Client: One lysine on a strand of my target meets three antibody side chains at once. The target is the bacterial UPF0235 protein GX659_03485, and the binder is an Fv, numbered sequentially along each chain.

Target: MDLNFRKTSDGIVLNCRVTPRAKKSAIKGERLGVLQVALNAPPVDGKANEELIRLLSKSTGIPKSRILIIKGLAGRDKSVLFQGVTEKDLVFK

Starting design: VH: EVKLQESGPGLVAPSQSLSITCTVSGFSLSGTDVNWVRQPPGKGLEWLGMIWDTGKLDYNSALKSRLSISKDNSKSQVFLKMNSLQTDDTARYYCARENISRPGATMGYWGQGTSVTVSS VL: DIELTQSPASLAVSLGQRATISCRASKSLRFGGNNYLFWYQQKPGQPPKLLIYLAKKRASGVPDRFWGSGSGTDFTLNIHPVEEEDAATYYCQHDYSDPYTFGAGTKLEIK

A model of the two together, with the target as the first chain:
């Protein structure tokens, strides 16, 4: 995938586009450098955000405690920080 | 060195449009989000809106019908346009960027602001 | 829209004492162990300066006599010991959801 990463002193930031209420949570690919993600979760009470973090953790092997949504908590477009990693560590299986 | 500088008209008549340019240096707009904030004389701060590094726009819902934010990454400029000005739009207008050294530390860098007076 | 209510509107504190400034959100700002609440200092004639991010973390160059506390809907900025240079207006702000609103401000005076 040709993702647009932002390198920071705290780790790697990337943007995600989320589609809630999907039948299965999955990473759907990339569009214009933005990770496309479908979530089997309603878009209420932070449940979609929790499912996003779970899926990203599972897909990358990075612990949930090192995955932070830094922007777009209430929106479909989100900015996600992967703490203490480099772009070489950020591989989606 | 990170710098933001606002440039605007100073004085604007009521019912006219405001255009302000934020010129940035020391960072790329294609990797950074920029916010617009205003402050009426002697009063508090009001968030107006923002443009994401991707070009996504968020607006203060109370002002959304009168606001337009855009940018030109190649010129290192962000633009604010506001229509139908009234006297209570008199304020200092700031652009501010996210602190990318501390992700999650929202508006960490501010311009000095530009004063706009709406008066007949 | 999330409203932020600051109290008090102003306070006067003696040098060396503790100033406590409150910010209450109309909705919880908490997610994933973080609270999306921010504190700014603004001195007359200057732009705001970020002091505290994610409710508790000090921005670069901010002295440790400034510290944030609270979670969910109730947040506090503390200044101890208060110094003359701390005379300013302090704003809370959230970026939990758009619009990313500010509180009305708390003016701190040194008596």
């Amino acid at each position: 995938m040709d993702l647009n990463f932002r390198k920071t002193s705290d780790g790697i930031v990337l943007n995600c586009r989320v589609t809630p209420r999907a039948k299965k949570s999955a990473i759907k690919g990339e569009r214009l450098g933005v990770l496309q993600v479908a979530l089997n979760a309603p878009p209420v009470d932070g449940k979609a955000n929790e499912e996003l973090i779970r899926l990203l953790s599972k897909s990358t092997g990075i612990p949930k405690s090192r995955i932070l949504i830094i922007k777009g908590l209430a929106g479909r477009d989100k900015s996600v920080l992967f703490q203490g990693v480099t772009e070489k560590d950020l591989v989606f299986k | 060195e990170v710098k933001l500088q606002e440039s605007g008209p100073g004085l604007v008549a009521p019912s006219q449009s405001l255009s302000i340019t934020c010129t940035v240096s020391g960072f790329s707009l294609s990797g950074t989000d920029v916010n617009w904030v205003r402050q009426p004389p002697g009063k508090g701060l009001e968030w107006l809106g923002m443009i994401w590094d991707t070009g996504k726009l968020d607006y203060n819902s109370a002002l959304k019908s009168r606001l337009s934010i855009s940018k030109d990454n190649s010129k290192s400029q962000v633009f604010l346009k506001m229509n139908s000005l009234q006297t209570d739009d008199t304020a200092r207008y700031y652009c501010a960027r996210e602190n990318i050294s501390r992700p999650g530390a929202t508006m960490g860098y501010w311009g000095q602001g530009t004063s706009v007076t709406v008066s007949s | 829209d999330i409203e932020l209510t600051q109290s008090p509107a102003s306070l006067a504190v003696s040098l060396g004492q503790r100033a406590t400034i409150s910010c209450r959100a109309s909705k919880s700002l908490r997610f994933g162990g973080n609270n999306y609440l921010f504190w700014y200092q603004q001195k007359p004639g200057q732009p705001p300066k970020l002091l505290i991010y994610l409710a508790k973390k000090r921005a670069s160059g901010v002295p440790d006599r400034f510290w944030g506390s609270g979670s969910g809907t109730d947040f506090t900025l503390n200044i101890h010991p208060v110094e003359e240079e701390d005379a300013a207006t302090y704003y809370c702000q959230h970026d939990y959801s758009d619009p990313y609103t500010f509180g009305a401000g708390t003016k701190l005076e040194i008596k």

Consultant: That is target K71, which forms a salt bridge with heavy D33 and lies against heavy M50 and W52. Every structure and binding verdict here comes from computation, not experiment. I call binder residues heavy or light; the others are the target's.

Client: If we make heavy K56→R and light F31→K, do we lose affinity?

Consultant: Yes, predicted affinity falls sharply. Heavy K56 rests on D77, and light F31 nestles among N49, E50, I53 and L73. The mutant cannot be placed reliably. A charge may suit the ring's niche poorly, but the two mutations aren't separated.

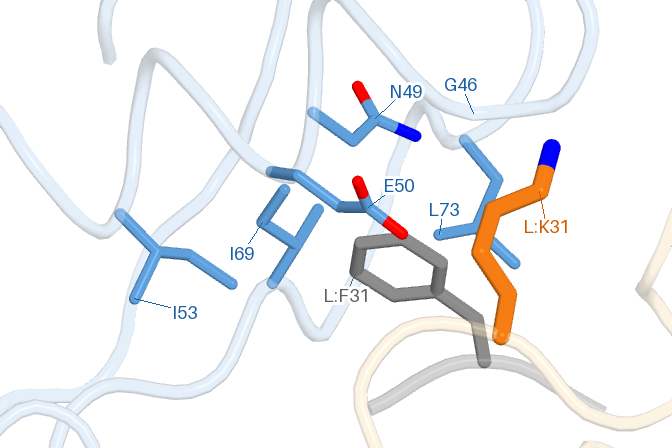
Light F31→K near N49, E50, I53 and L73, with the old side chain gray, the new one orange and target residues blue. Throughout, dashed lines are the polar contacts of just the one model drawn; a bond that most other predictions lack is treated as absent in the text.

Client: I'm thinking about light Y96→G. Worth it?

Consultant: Probably not; binding is predicted to fall steeply. The tyrosine covers L73, whereas glycine only grazes L73 and A74, presumably giving up useful hydrophobic burial.

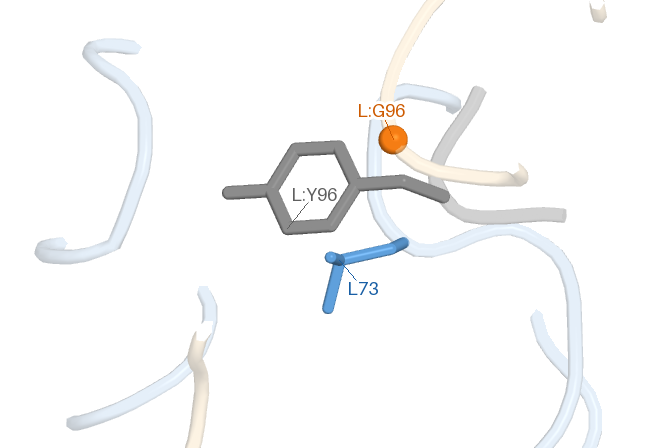
Light Y96→G beside target L73.

Client: What is the net effect of light F31→W?

Consultant: A large predicted loss. No dependable pose emerges, so I can only suspect that the bulkier indole fits badly where phenylalanine sits, between the target's helix and L73.

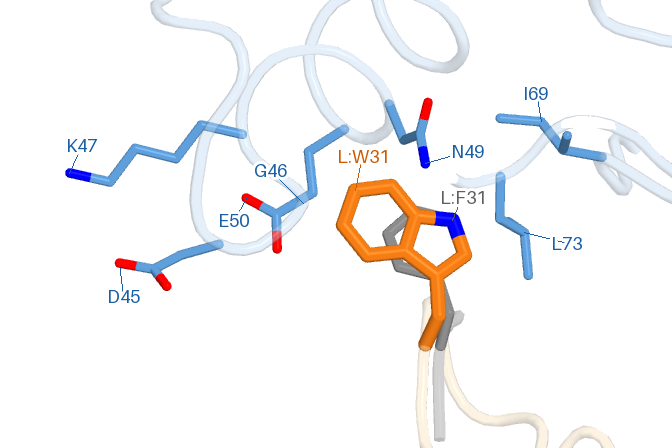
Light F31→W laid onto the earlier design's pose, near target N49, E50 and L73.

Client: Do heavy G31→T and light F31→Y push affinity up or down?

Consultant: Down, in the model. Heavy T31 turns a faint touch on R6 into a backbone hydrogen bond. Light Y31 stays against N49, I53 and L73 and hydrogen-bonds to the E50 backbone. These added bonds don't explain the decline.

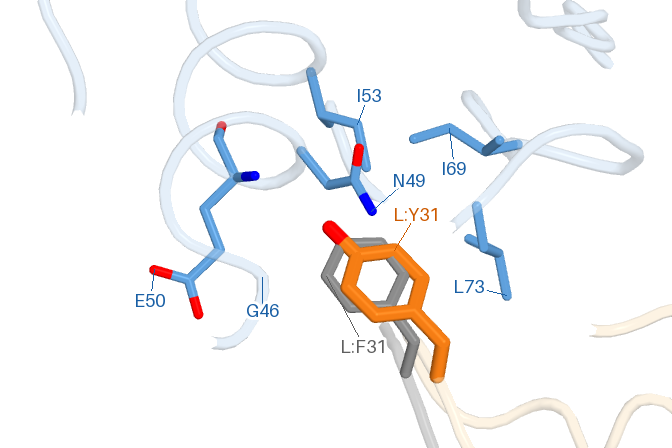
Light F31→Y among target N49, E50, I53 and L73.

Client: Do heavy D53→N and T54→D hurt binding?

Consultant: No, they are predicted to help, and this mutant becomes the running best. Heavy 53 gives up its salt bridge to R6 but keeps its hydrogen bond to N15, while heavy 54 goes from touching N15 to hydrogen-bonding with it. That amide both donates and accepts, which may suit the pair. Elsewhere, heavy K56 gains a salt bridge to D77 and heavy E98 loses one to K71.

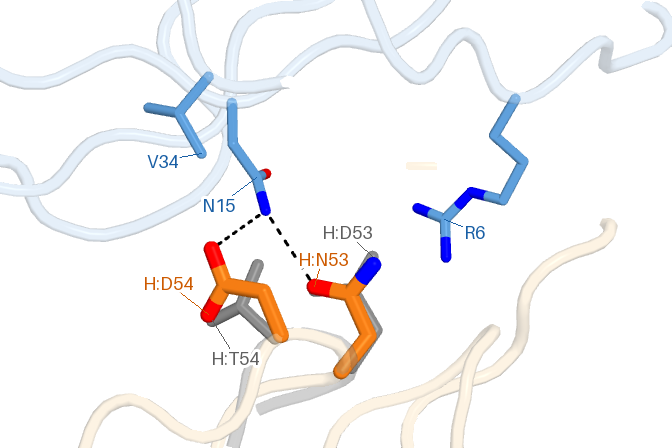
Heavy D53→N and T54→D near target R6, N15 and V34.

Client: Is the light G32→R mutant going to bind worse?

Consultant: No, better by prediction, so it carries forward. Glycine has no stable contact, while arginine lies along E50 and I53 and forms a salt bridge with E50, apparently extending the grip on the helix.

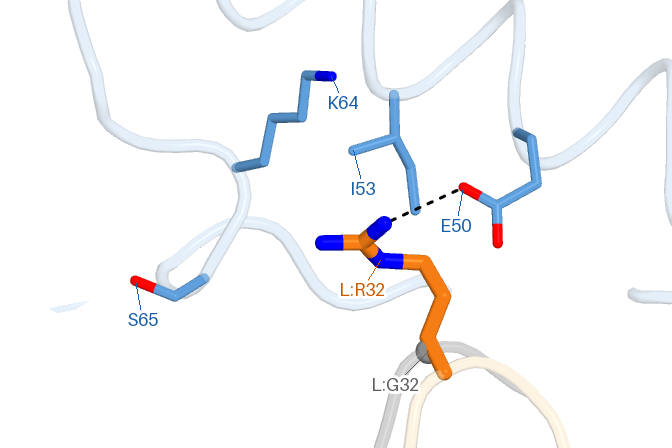
Light G32→R beside target E50 and I53.

Client: If we make heavy D54→T and E98→K, do we lose affinity?

Consultant: Yes, expected affinity drops greatly, with no trustworthy pose. Heavy D54 bonds to N15 and heavy E98 pairs with R6 in the running best. Lysine might repel that arginine, though neither mutation is tested alone.

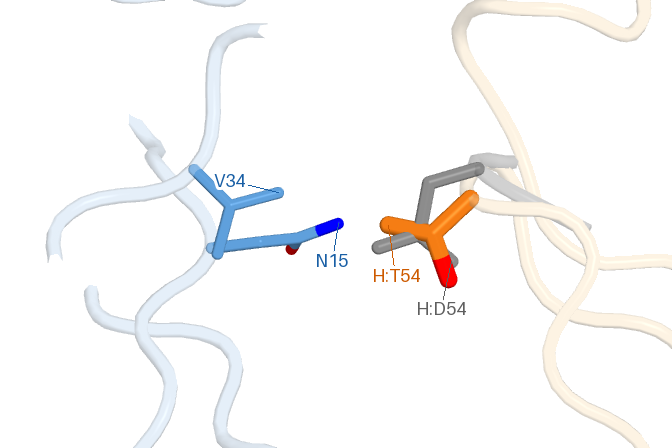
Heavy D54→T laid onto the earlier design's pose, near target N15 and V34.

Client: Are light N34→D and Y36→L worth trying?

Consultant: Probably not; much weaker binding is predicted. Light N34 touches L68, and light Y36 hydrogen-bonds to the I69 backbone while leaning on L73. The mutant's placement is uncertain, but leucine lacks that hydroxyl, and aspartate could bring charge near nonpolar L68.

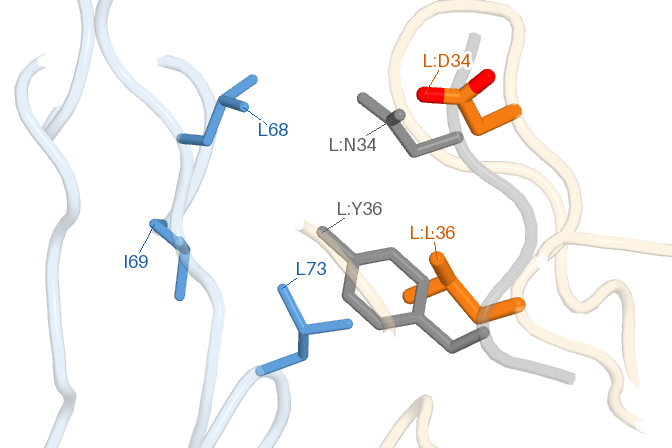
Light N34→D and Y36→L near target L68, I69 and L73.

Client: What is the net effect of heavy S101→F with light Y36→S?

Consultant: A large loss in modelled binding. Heavy 101 keeps its backbone hydrogen bond to S9, but light S36 loses the I69 bond and scarcely reaches L73. Serine looks too short, although contacts also shift elsewhere.

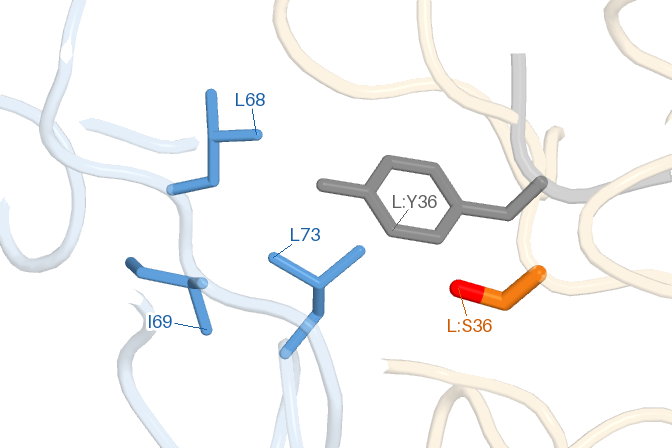
Light Y36→S near target L68, I69 and L73.

Client: I'd welcome your opinion on heavy P103→K with light R32→Y: affinity up or down?

Consultant: Down, by prediction. Proline sits against T8, D10, V13 and L81, whereas lysine finds no lasting partner. Light Y32 still touches E50 and I53, without the salt bridge. Either loss could matter.

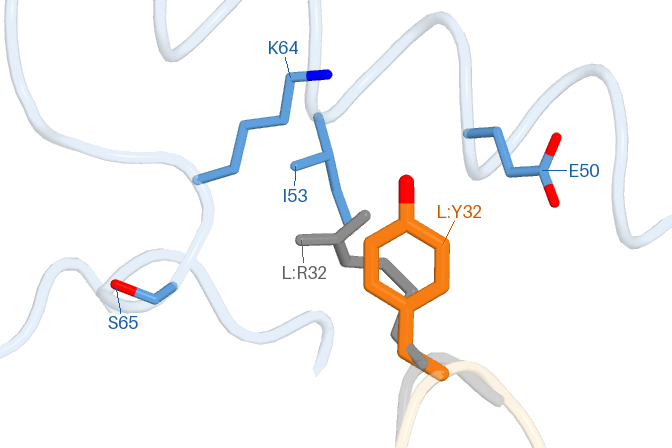
Light R32→Y beside target E50 and I53.

Client: Does heavy W52→F hurt binding?

Consultant: Yes, it is expected to. Tryptophan spans N15, K71, D77 and K78; phenylalanine reaches only K71 and D77, suggesting the smaller ring covers too little.

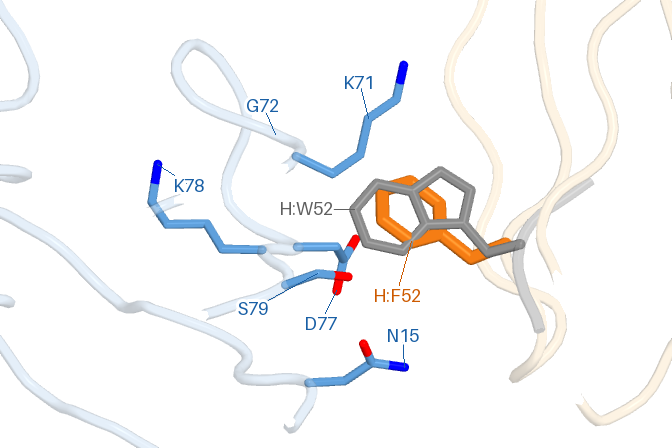
Heavy W52→F among target N15, K71, D77 and K78.

Client: Will the mutant with heavy I100→Y and light Y96→V bind worse?

Consultant: Yes, far worse in the model. Heavy 100 moves from brushing T8 to resting on R6. Light V96 still touches L73 and adds backbone hydrogen bonds to L73 and A74. Losses elsewhere, including heavy D54's bond to N15, may offset this, but the contacts don't clearly explain so large a fall.

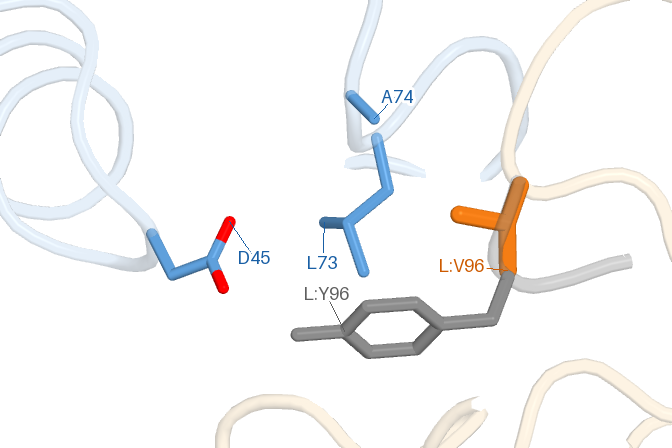
Light Y96→V near target L73 and A74.

Client: If we make heavy D54→H and light Y96→G, do we lose affinity?

Consultant: Yes, computed affinity falls. Histidine keeps the N15 hydrogen bond and adds contact with V34, while glycine lets go of L73 and only skims A74. Glycine is the likelier cause, given its earlier result alone.

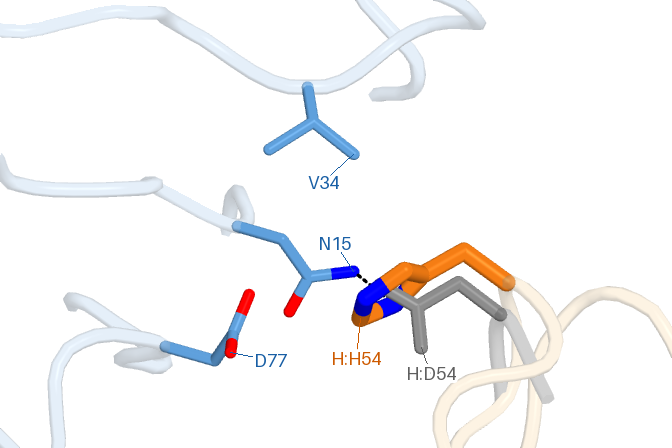
Heavy D54→H near target N15, V34 and D77.

Client: How about heavy W52→Y? Worth it?

Consultant: Probably not; a steep drop is predicted, and no pose is convincing. Like phenylalanine, tyrosine may be unable to match the indole's coverage of N15, K71, D77 and K78.

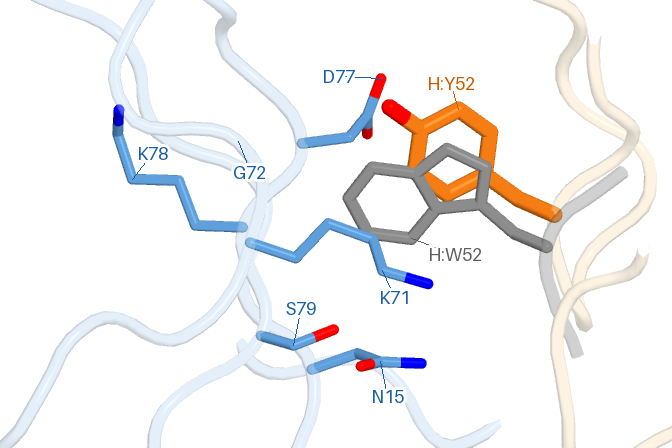
Heavy W52→Y among target N15, K71, D77 and K78.

Client: What is the net effect of giving the running best heavy P103→N?

Consultant: A predicted loss. Asparagine leaves proline's patch on T8, D10, V13 and L81. Heavy I100 and R102 find new contacts, but heavy E98 loses R6 and heavy S101 loses S9, as in the mutant carrying lysine here. Proline probably also holds CDR-H3 in shape.

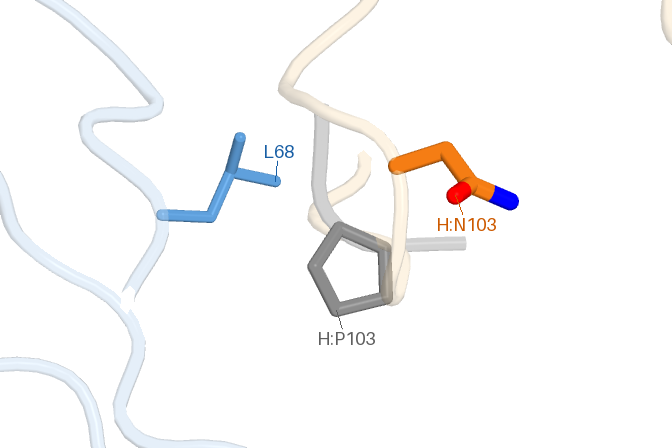
Heavy P103→N, with the old binder laid onto the new pose and target L68 drawn.

Client: Would light F31→S and S97→W send affinity up or down?

Consultant: Far down, the model suggests, without settling on a pose. Light S97 hardly meets A74, while light F31 fills the niche by I53 and L73. Losing that ring is a plausible cause, but the added tryptophan could contribute.

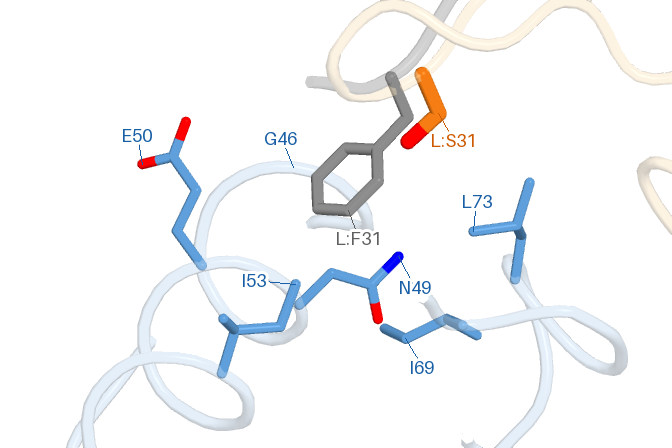
Light F31→S near target N49, E50, I53 and L73.

Client: Does light R32→K hurt binding?

Consultant: Yes, predicted binding suffers badly. Lysine still lies against E50 and I53 but makes no salt bridge. Charge alone seems insufficient without arginine's reach and forked tip.

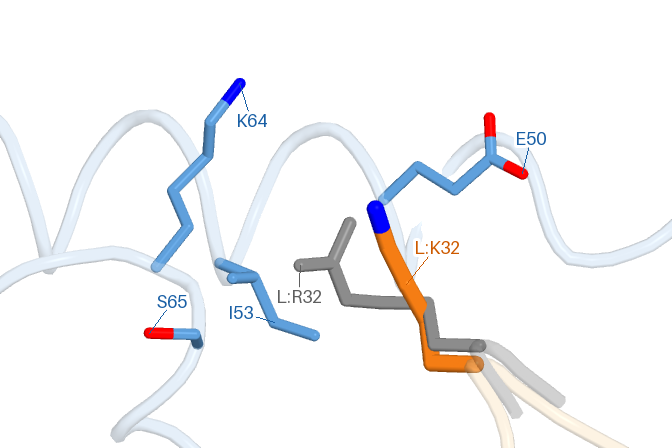
Light R32→K beside target E50 and I53.

Client: Is the mutant with heavy G31→Q and R102→N going to bind worse?

Consultant: No, it is predicted to bind better, and both mutations are kept. Where glycine just brushes R6, heavy Q31 makes a backbone hydrogen bond to it and also bonds to N4. Heavy 102 has no stable contact either way. Glutamine offers the visible explanation, though its effect isn't isolated.

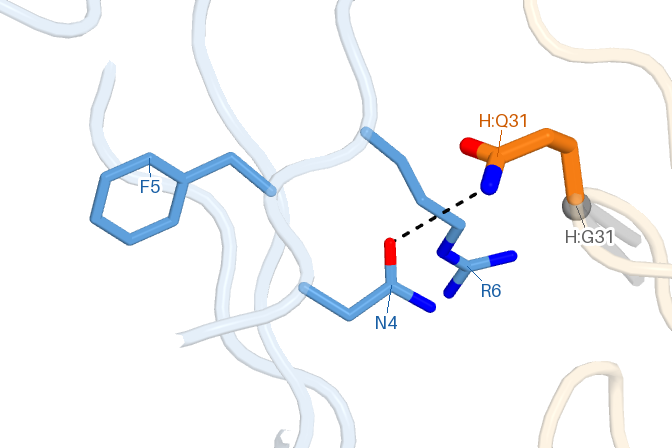
Heavy G31→Q near target N4, F5 and R6.

Client: Which design comes out best overall?

Consultant: That one, with far better predicted binding than the start. It carries heavy G31→Q, D53→N, T54→D and R102→N, plus light G32→R.

Final design: VH: EVKLQESGPGLVAPSQSLSITCTVSGFSLSQTDVNWVRQPPGKGLEWLGMIWNDGKLDYNSALKSRLSISKDNSKSQVFLKMNSLQTDDTARYYCARENISNPGATMGYWGQGTSVTVSS VL: DIELTQSPASLAVSLGQRATISCRASKSLRFRGNNYLFWYQQKPGQPPKLLIYLAKKRASGVPDRFWGSGSGTDFTLNIHPVEEEDAATYYCQHDYSDPYTFGAGTKLEIK

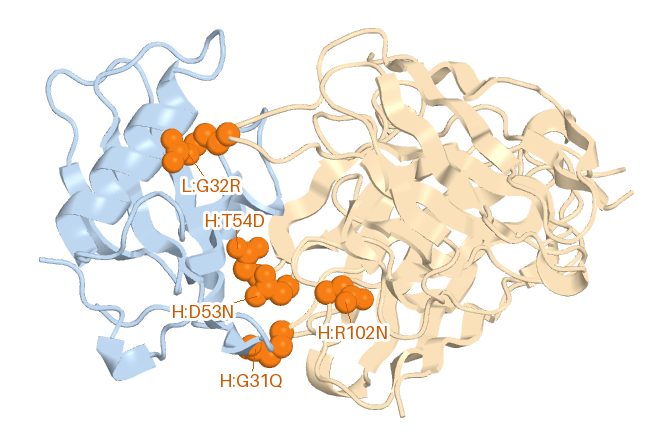
The final complex, with the target pale blue, the binder pale orange and side chains that differ from the start as orange spheres.

Client: So what does this target want from a binder?

Consultant: The predictions favor closely fitted rings: tryptophan at heavy 52 across K71 and D77, phenylalanine at light 31 between the helix and L73, tyrosines at light 36 and 96 around L73, and proline at heavy 103 against T8 and L81.

Around these, they favor arginine at light 32 for E50, asparagine and aspartate at heavy 53 and 54 for N15, glutamate at heavy 98 for R6, and glutamine at heavy 31 for N4. The evidence for those four heavy positions and for light 36 comes only from paired mutations.

They argue against shrinking or swapping the rings, reversing the charge facing R6, and assuming lysine can replace arginine at light 32. Extra hydrogen bonds alone don't guarantee better predicted binding; the favored designs add polar contacts while leaving the rings in place.